# Shaping a minibinder against a Pseudomonas Cro/CI family regulator

The target is a Cro/CI family transcriptional regulator from Pseudomonas, possibly a single domain of it: MNSIPLPDLVAQKGQAAVAEAFGVSPAAIHKAVRSGRKIVVTIHEDGTYTGEETRAFPCHDSPRSPQGPGQVKTPSPL

The starting minibinder has 70 residues: SMKLTEADLRYIDDLARSVVASPKNTEEDYEETIRFFESVMRAAERPEDVERILRIYKALLAGKKAAANQ

Predicted complex (target, then binder):
């Protein structure tokens, strides 16, 4: 398993390759890089990419960031 | 610093090429990318960098028009 920050991955592989792997436009990858979001990409052995974003705590962002409100039924999951 | 680094130049070249080549970019994607290159142009100091960025800027404008016509 190989993990790398999104901006570093783009520098290594190129915008087009990263965009194709995620199935999005190159402009969408650029927007993600420029946004300052902390996205780390995992490159799987089958060649698929997944991305994970870490966000600052506390976070007072817009409600469009769904944290999965249906998941809060126990105090433990972190 | 106001100076574009070698890494910055590689990033903007790669971005421009990838955006123009892809059929997936929306008109909004082009508009945002164009605004980014406007800011990059303001940072460029060397004549060769300005010429490169202007060439990219023109290609993005053409791509936006093509996207708007879809």
């Amino acid at each position: 398993m190989n993990s790398i920050p999104l901006p570093d991955l783009v520098a290594q592989k190129g915008q087009a390759a990263v965009a194709e792997a995620f199935g999005v436009s190159p402009a969408a990858i650029h927007k993600a890089v420029r946004s300052g979001r902390k996205i780390v990409v995992t490159i799987h052995e089958d060649g698929t990419y997944t991305g994970e974003e870490t966000r600052a705590f506390p976070c007072h962002d817009s409600p469009r960031s769904p944290q999965g409100p249906g998941q809060v039924k126990t105090p433990s999951p972190l | 610093s106001m100076k574009l680094t070698e890494a910055d130049l590689r990033y903007i070249d790669d971005l421009a090429r990838s955006v123009v080549a892809s059929p997936k970019n929306t008109e909004e994607d082009y508009e945002e990318t164009i605004r980014f290159f406007e800011s990059v142009m303001r940072a460029a100091e060397r004549p060769e960098d300005v010429e490169r960025i202007l060439r990219i800027y023109k290609a993005l404008l053409a791509g936006k028009k093509a996207a708007a016509n879809q």

The site is a largely helical surface that includes target G14, Q15 and A16 and the stretch from S25 to R34. The binder covers it with two helices and their connecting loop. All structures and outcomes here are computed, so they are plausible predictions that no experiment has checked.

Mutations are always in the binder. Each variant is built on the baseline, the best design so far, and compared with it.

## The first helix and its neighbours

Is the D14A, D29S variant predicted to be the better binder? No, it is predicted to be worse. In the binder's first helix, D14 rests against target G14 and Q15 and hydrogen bonds to the Q15 backbone. In its second helix, D29 hydrogen bonds to target S25 and touches A27. Alanine's side chain cannot hydrogen bond and serine has less reach, so either could be responsible, but the variant has no reliable pose to inspect.

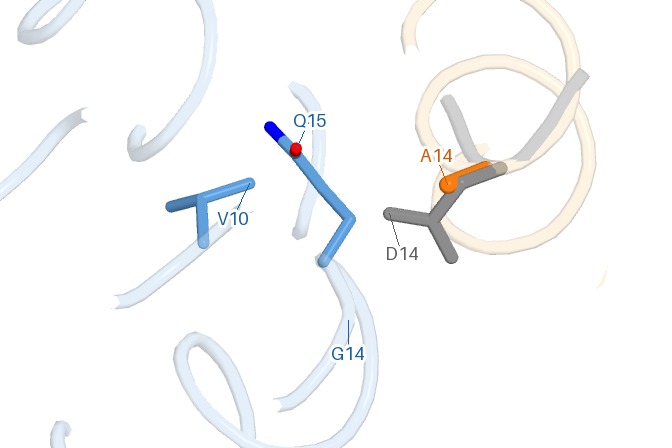
D14A on the baseline's pose, with the old side chain gray, the new one orange, and target V10, G14 and Q15 blue. The close-ups each come from a single predicted structure, whose polar contacts are dashed; the description keeps to bonds found in a majority of the models.

How does Y11Q with V19L stack up against the baseline? Its predicted binding is far behind. Both positions lie in the first helix, where Y11 lies against target H30 and V33 and hydrogen bonds to H30, and V19 touches target A27. Glutamine lacks tyrosine's broad ring, and leucine may crowd its neighbours, though the new contacts are uncertain.

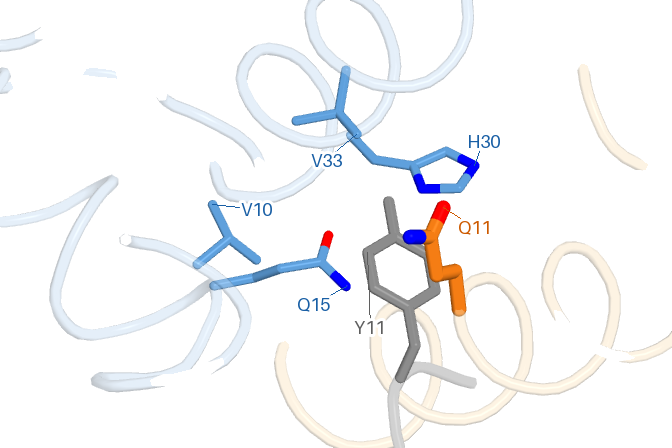
Y11Q beside target V10, Q15, H30 and V33.

Could Y11S with N25M cost the binder some of its grip? Yes, the predicted grip loosens. Serine keeps a hydroxyl but is probably too short to reach target H30 as tyrosine does. In the binder's loop, methionine cannot reproduce a side-chain hydrogen bond from N25 to the target A27 backbone. Their effects cannot be separated here.

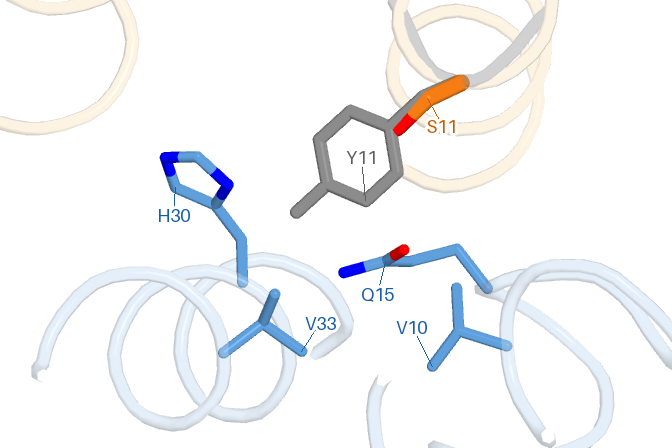
Y11S on the baseline's pose, near target H30 and V33.

Does binding survive L15H with N25M intact? No, it is predicted to weaken sharply. Binder L15, in the first helix, nestles against target Q15 and H30, and a more polar histidine may suit that spot poorly. The loop changes too, however, and no dependable pose emerges to settle the cause.

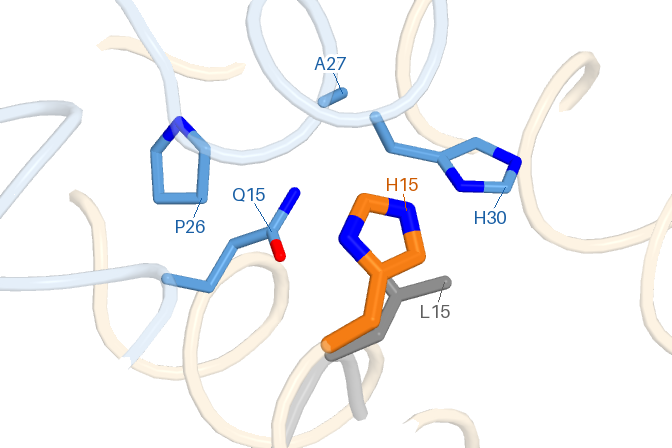
L15H on the baseline's pose, among target Q15, P26, A27 and H30.

Is this binder improved by Y11H with K24S? It appears not, as modelled binding worsens greatly. Histidine keeps a ring, but a smaller one that may not span target H30 and V33. Serine also shortens the loop side chain that leans on target S25.

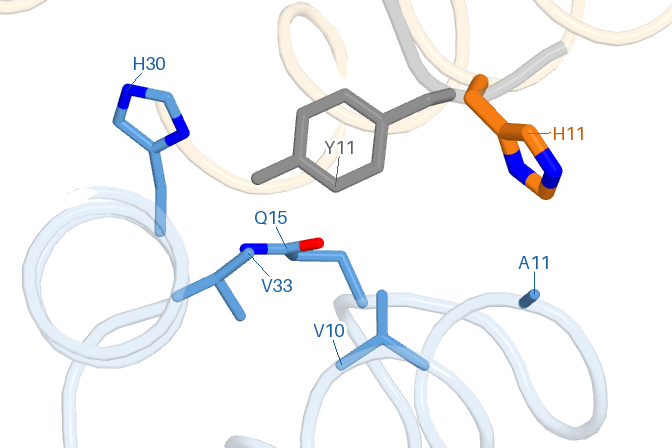
Y11H on the baseline's pose, facing target V10, H30 and V33.

Is the Y11M, D14L variant predicted to bind better? No, far worse. Both new side chains are hydrophobic, and neither can supply the original hydrogen bonds to target H30 and the Q15 backbone. Greasy bulk alone seems a poor substitute along this part of the helix.

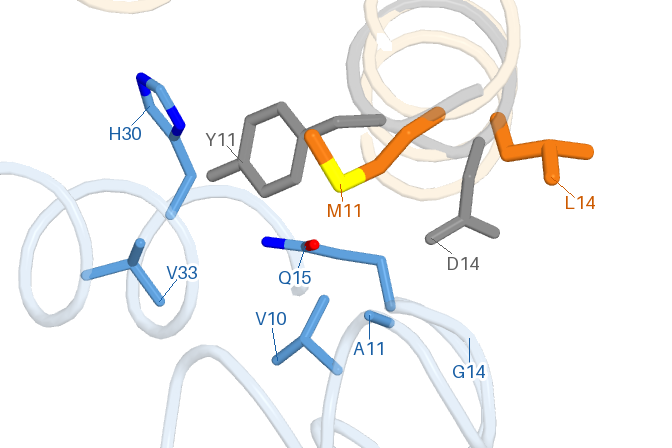
Y11M and D14L on the baseline's pose, near target G14, Q15, H30 and V33.

## The loop and its flanking helices

How does S22I with E32Q compare with the baseline? It falls far behind in predicted binding. Binder S22, in the loop, touches target P26, while E32, in the second helix, lies against target K31. Branched isoleucine could strain the loop, and glutamine removes a negative charge beside a lysine. With no trustworthy placement for the variant, both remain guesses.

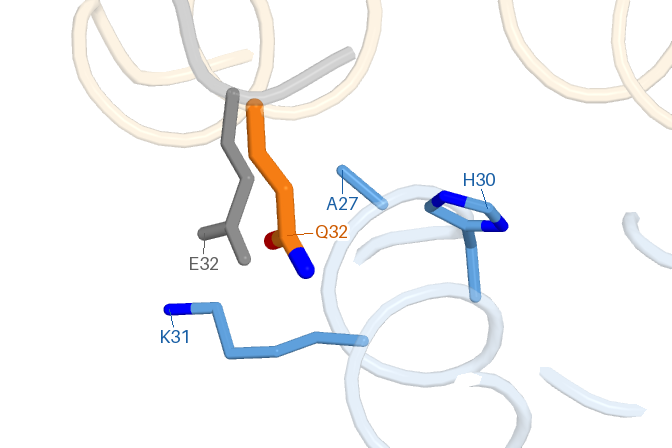
E32Q on the baseline's pose, beside target A27, H30 and K31.

Could L15T with S22Q cost some grip? Yes, the grip is expected to loosen. Threonine offers target Q15 and H30 less hydrophobic surface than leucine and is less comfortable in a helix. Glutamine puts a longer polar chain beside target P26, which may also matter.

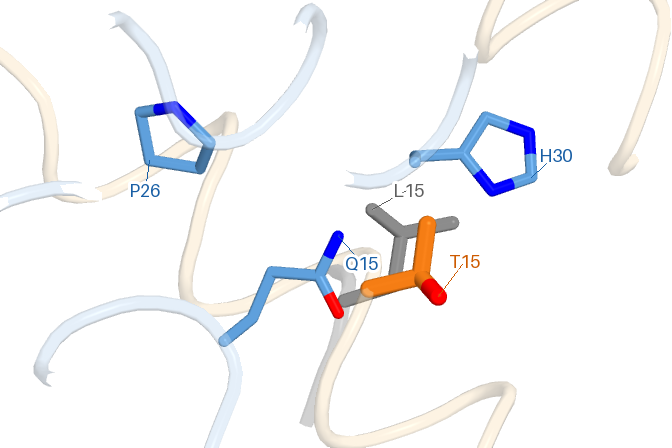
L15T on the baseline's pose, near target Q15, P26 and H30.

Does binding survive K3L with F36W intact? Yes, and it is predicted to improve. Binder position 3, in the N-terminal loop, makes no lasting target contact before or after. In the second helix, W36 lies against target H30 and R34, just as F36 does. The larger indole ring plausibly covers their flat side-chain groups better, although a contribution from K3L cannot be excluded. Both mutations enter the baseline.

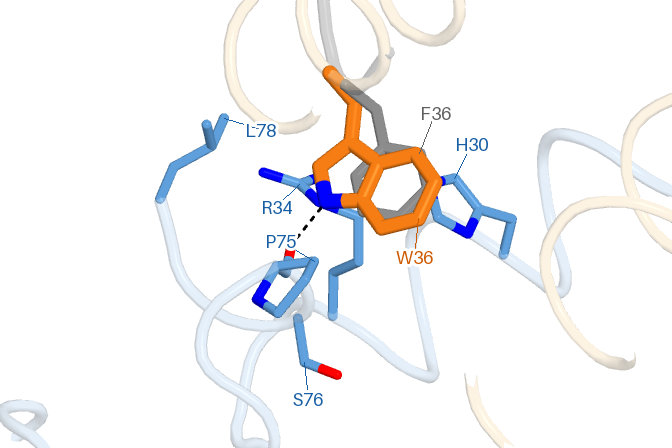
F36W near target H30, R34 and L78, with the old binder laid onto the new pose.

Is the new baseline improved by D14Y with W36I? It appears not, since predicted binding drops steeply. Tyrosine is probably too large to mimic the aspartate's hydrogen bond to the target Q15 backbone. Isoleucine, meanwhile, takes away the aromatic face presented to target H30 and R34.

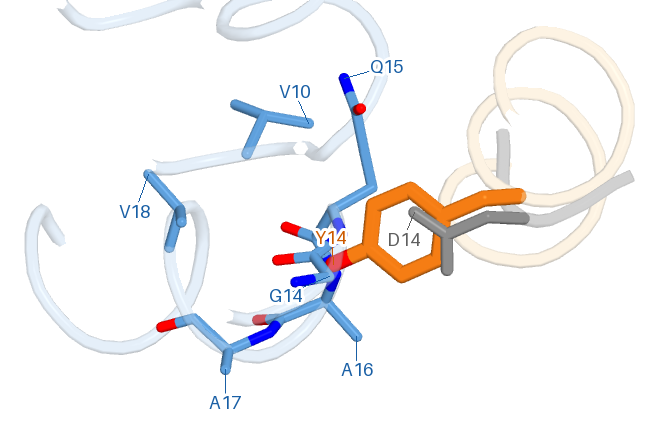
D14Y on the baseline's pose, beside target G14, Q15 and A16.

Is the D14P, D29Y variant predicted to be the better binder? No, it comes out much worse. It replaces the aspartates that hydrogen bond to target Q15 and S25. Proline may also distort the first helix, and tyrosine may not fit beside target A27.

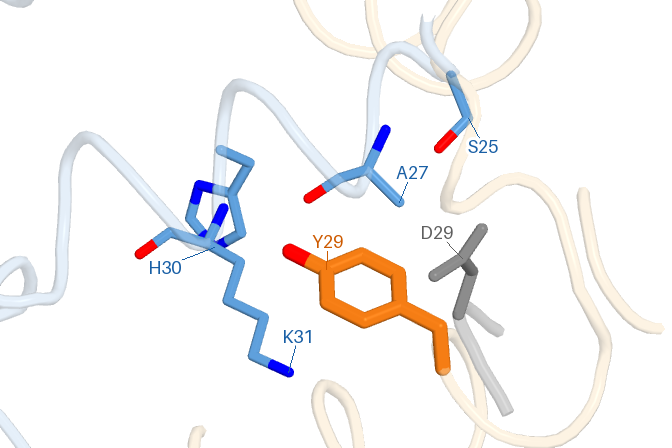
D29Y on the baseline's pose, near target S25, A27, H30 and K31.

How does M2K with W36L stack up? Its computed binding trails the baseline badly. Binder M2, in the N-terminal loop, has no persistent target contact to lose, whereas W36 covers target H30 and R34. Losing that ring is the likelier explanation, consistent with the isoleucine variant, though neither isolates position 36.

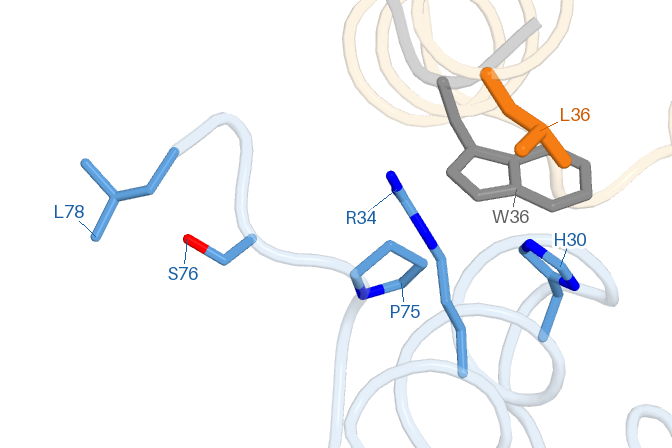
W36L beside target H30, R34 and L78.

## Around target P26 and Q15

Could S22W with N25S cost the binder some grip? No, the predicted grip tightens. Where binder S22 touches only target P26, tryptophan also reaches A19, E20 and S25. Binder position 25 gives up its hydrogen bond to the target A27 backbone and has no regular partner, so that bond appears dispensable here.

The pose also shifts. Binder M2 meets target P77, binder D8 and I12 meet target L78, and binder K24 leaves target S25. The gain could come from the tryptophan, the serine or the repositioning they bring together. Both mutations are carried forward.

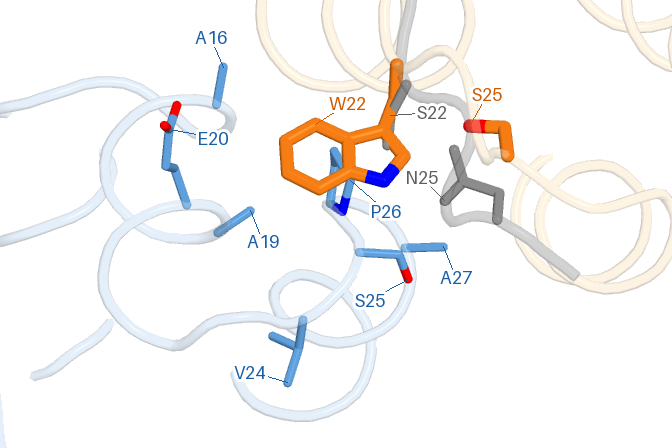
S22W and N25S near target A19, E20, S25, P26 and A27.

Does binding survive Y11F with D14A intact? No, it is predicted to weaken severely. In this baseline, binder Y11 touches target V10, H30 and V33. Phenylalanine keeps the ring but lacks the hydroxyl for bonding to H30, and alanine forfeits the bond to the target Q15 backbone. At least one of these polar links probably matters.

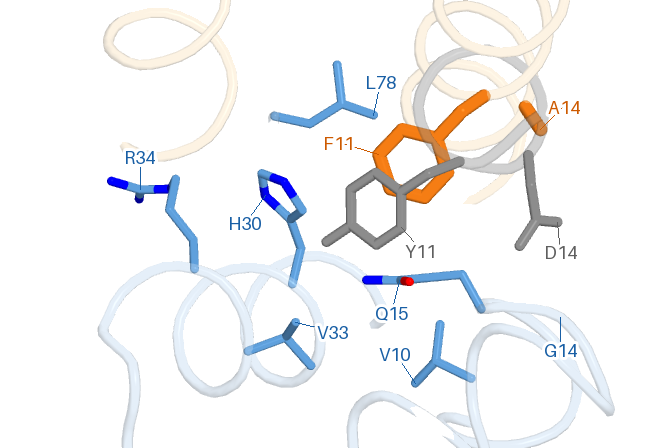
Y11F and D14A facing target V10, G14, Q15, H30 and V33.

Is this binder improved by I12A with S18I? It appears not, with modelled binding far worse. In the first helix, I12 touches target L78, while S18 tucks against target Q15, A16 and P26 and hydrogen bonds to the A16 backbone. Alanine may leave a gap, and isoleucine brings bulk without a hydroxyl to what looks like a tight spot.

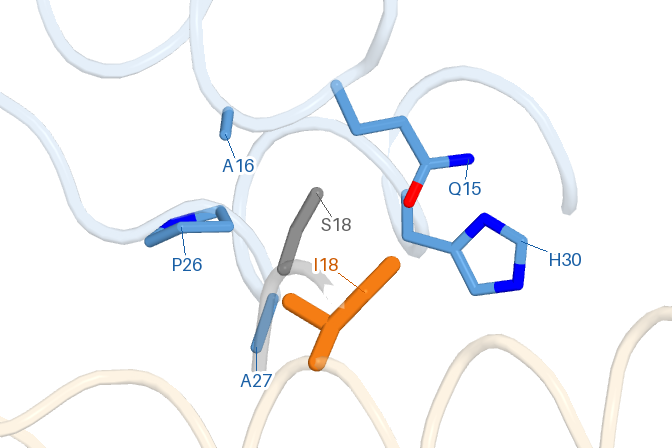
S18I among target Q15, A16 and P26.

Is the L15F, W22S variant predicted to be the better binder? Yes, by a wide margin. Binder F15 keeps leucine's contacts with target Q15 and H30 and adds A27. The restored S22 touches only target P26, while binder K24 now lies along target G23, V24 and S25. Phenylalanine may fill the centre better, and the smaller serine may let the loop settle, but their shares are unknown. The wider reach of W22 is evidently unnecessary in this combination. Both mutations are kept.

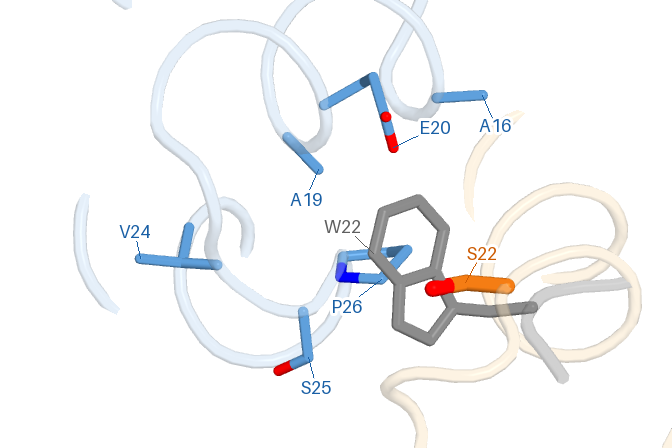
W22S beside target A19, E20, V24, S25 and P26.

## The whole interface

The best design carries K3L, L15F, N25S and F36W, and is predicted to bind far better than the start: SMLLTEADLRYIDDFARSVVASPKSTEEDYEETIRWFESVMRAAERPEDVERILRIYKALLAGKKAAANQ

Its interface is modelled with confidence. Binder E32 forms a salt bridge with target K31, and binder D8, Y11, I12, W36 and V40 gather around the target's terminal L78.

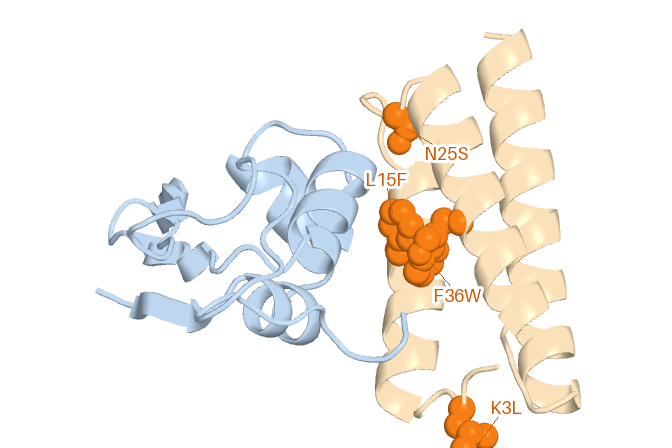
The final complex, with the target pale blue, the binder pale orange, and side chains that differ from the start as orange spheres.

The predictions favor aromatic side chains around target H30: tyrosine at binder position 11, phenylalanine at 15 and tryptophan at 36. Beside these, they favor short hydrogen-bonding residues, with binder D14 and S18 meeting the target backbone at Q15 and A16, and binder D29 meeting target S25. At the edges, the best model places an acid by target K31, hydrophobic side chains around target L78, and a small residue at binder position 22.

Because the mutations come in pairs, each preference is an inference. With that caution, the predictions argue against replacing binder Y11, putting polar residues at 15, trading the ring at 36 for an aliphatic chain, or swapping the short polar side chains at 14, 18 and 29 for bulky ones.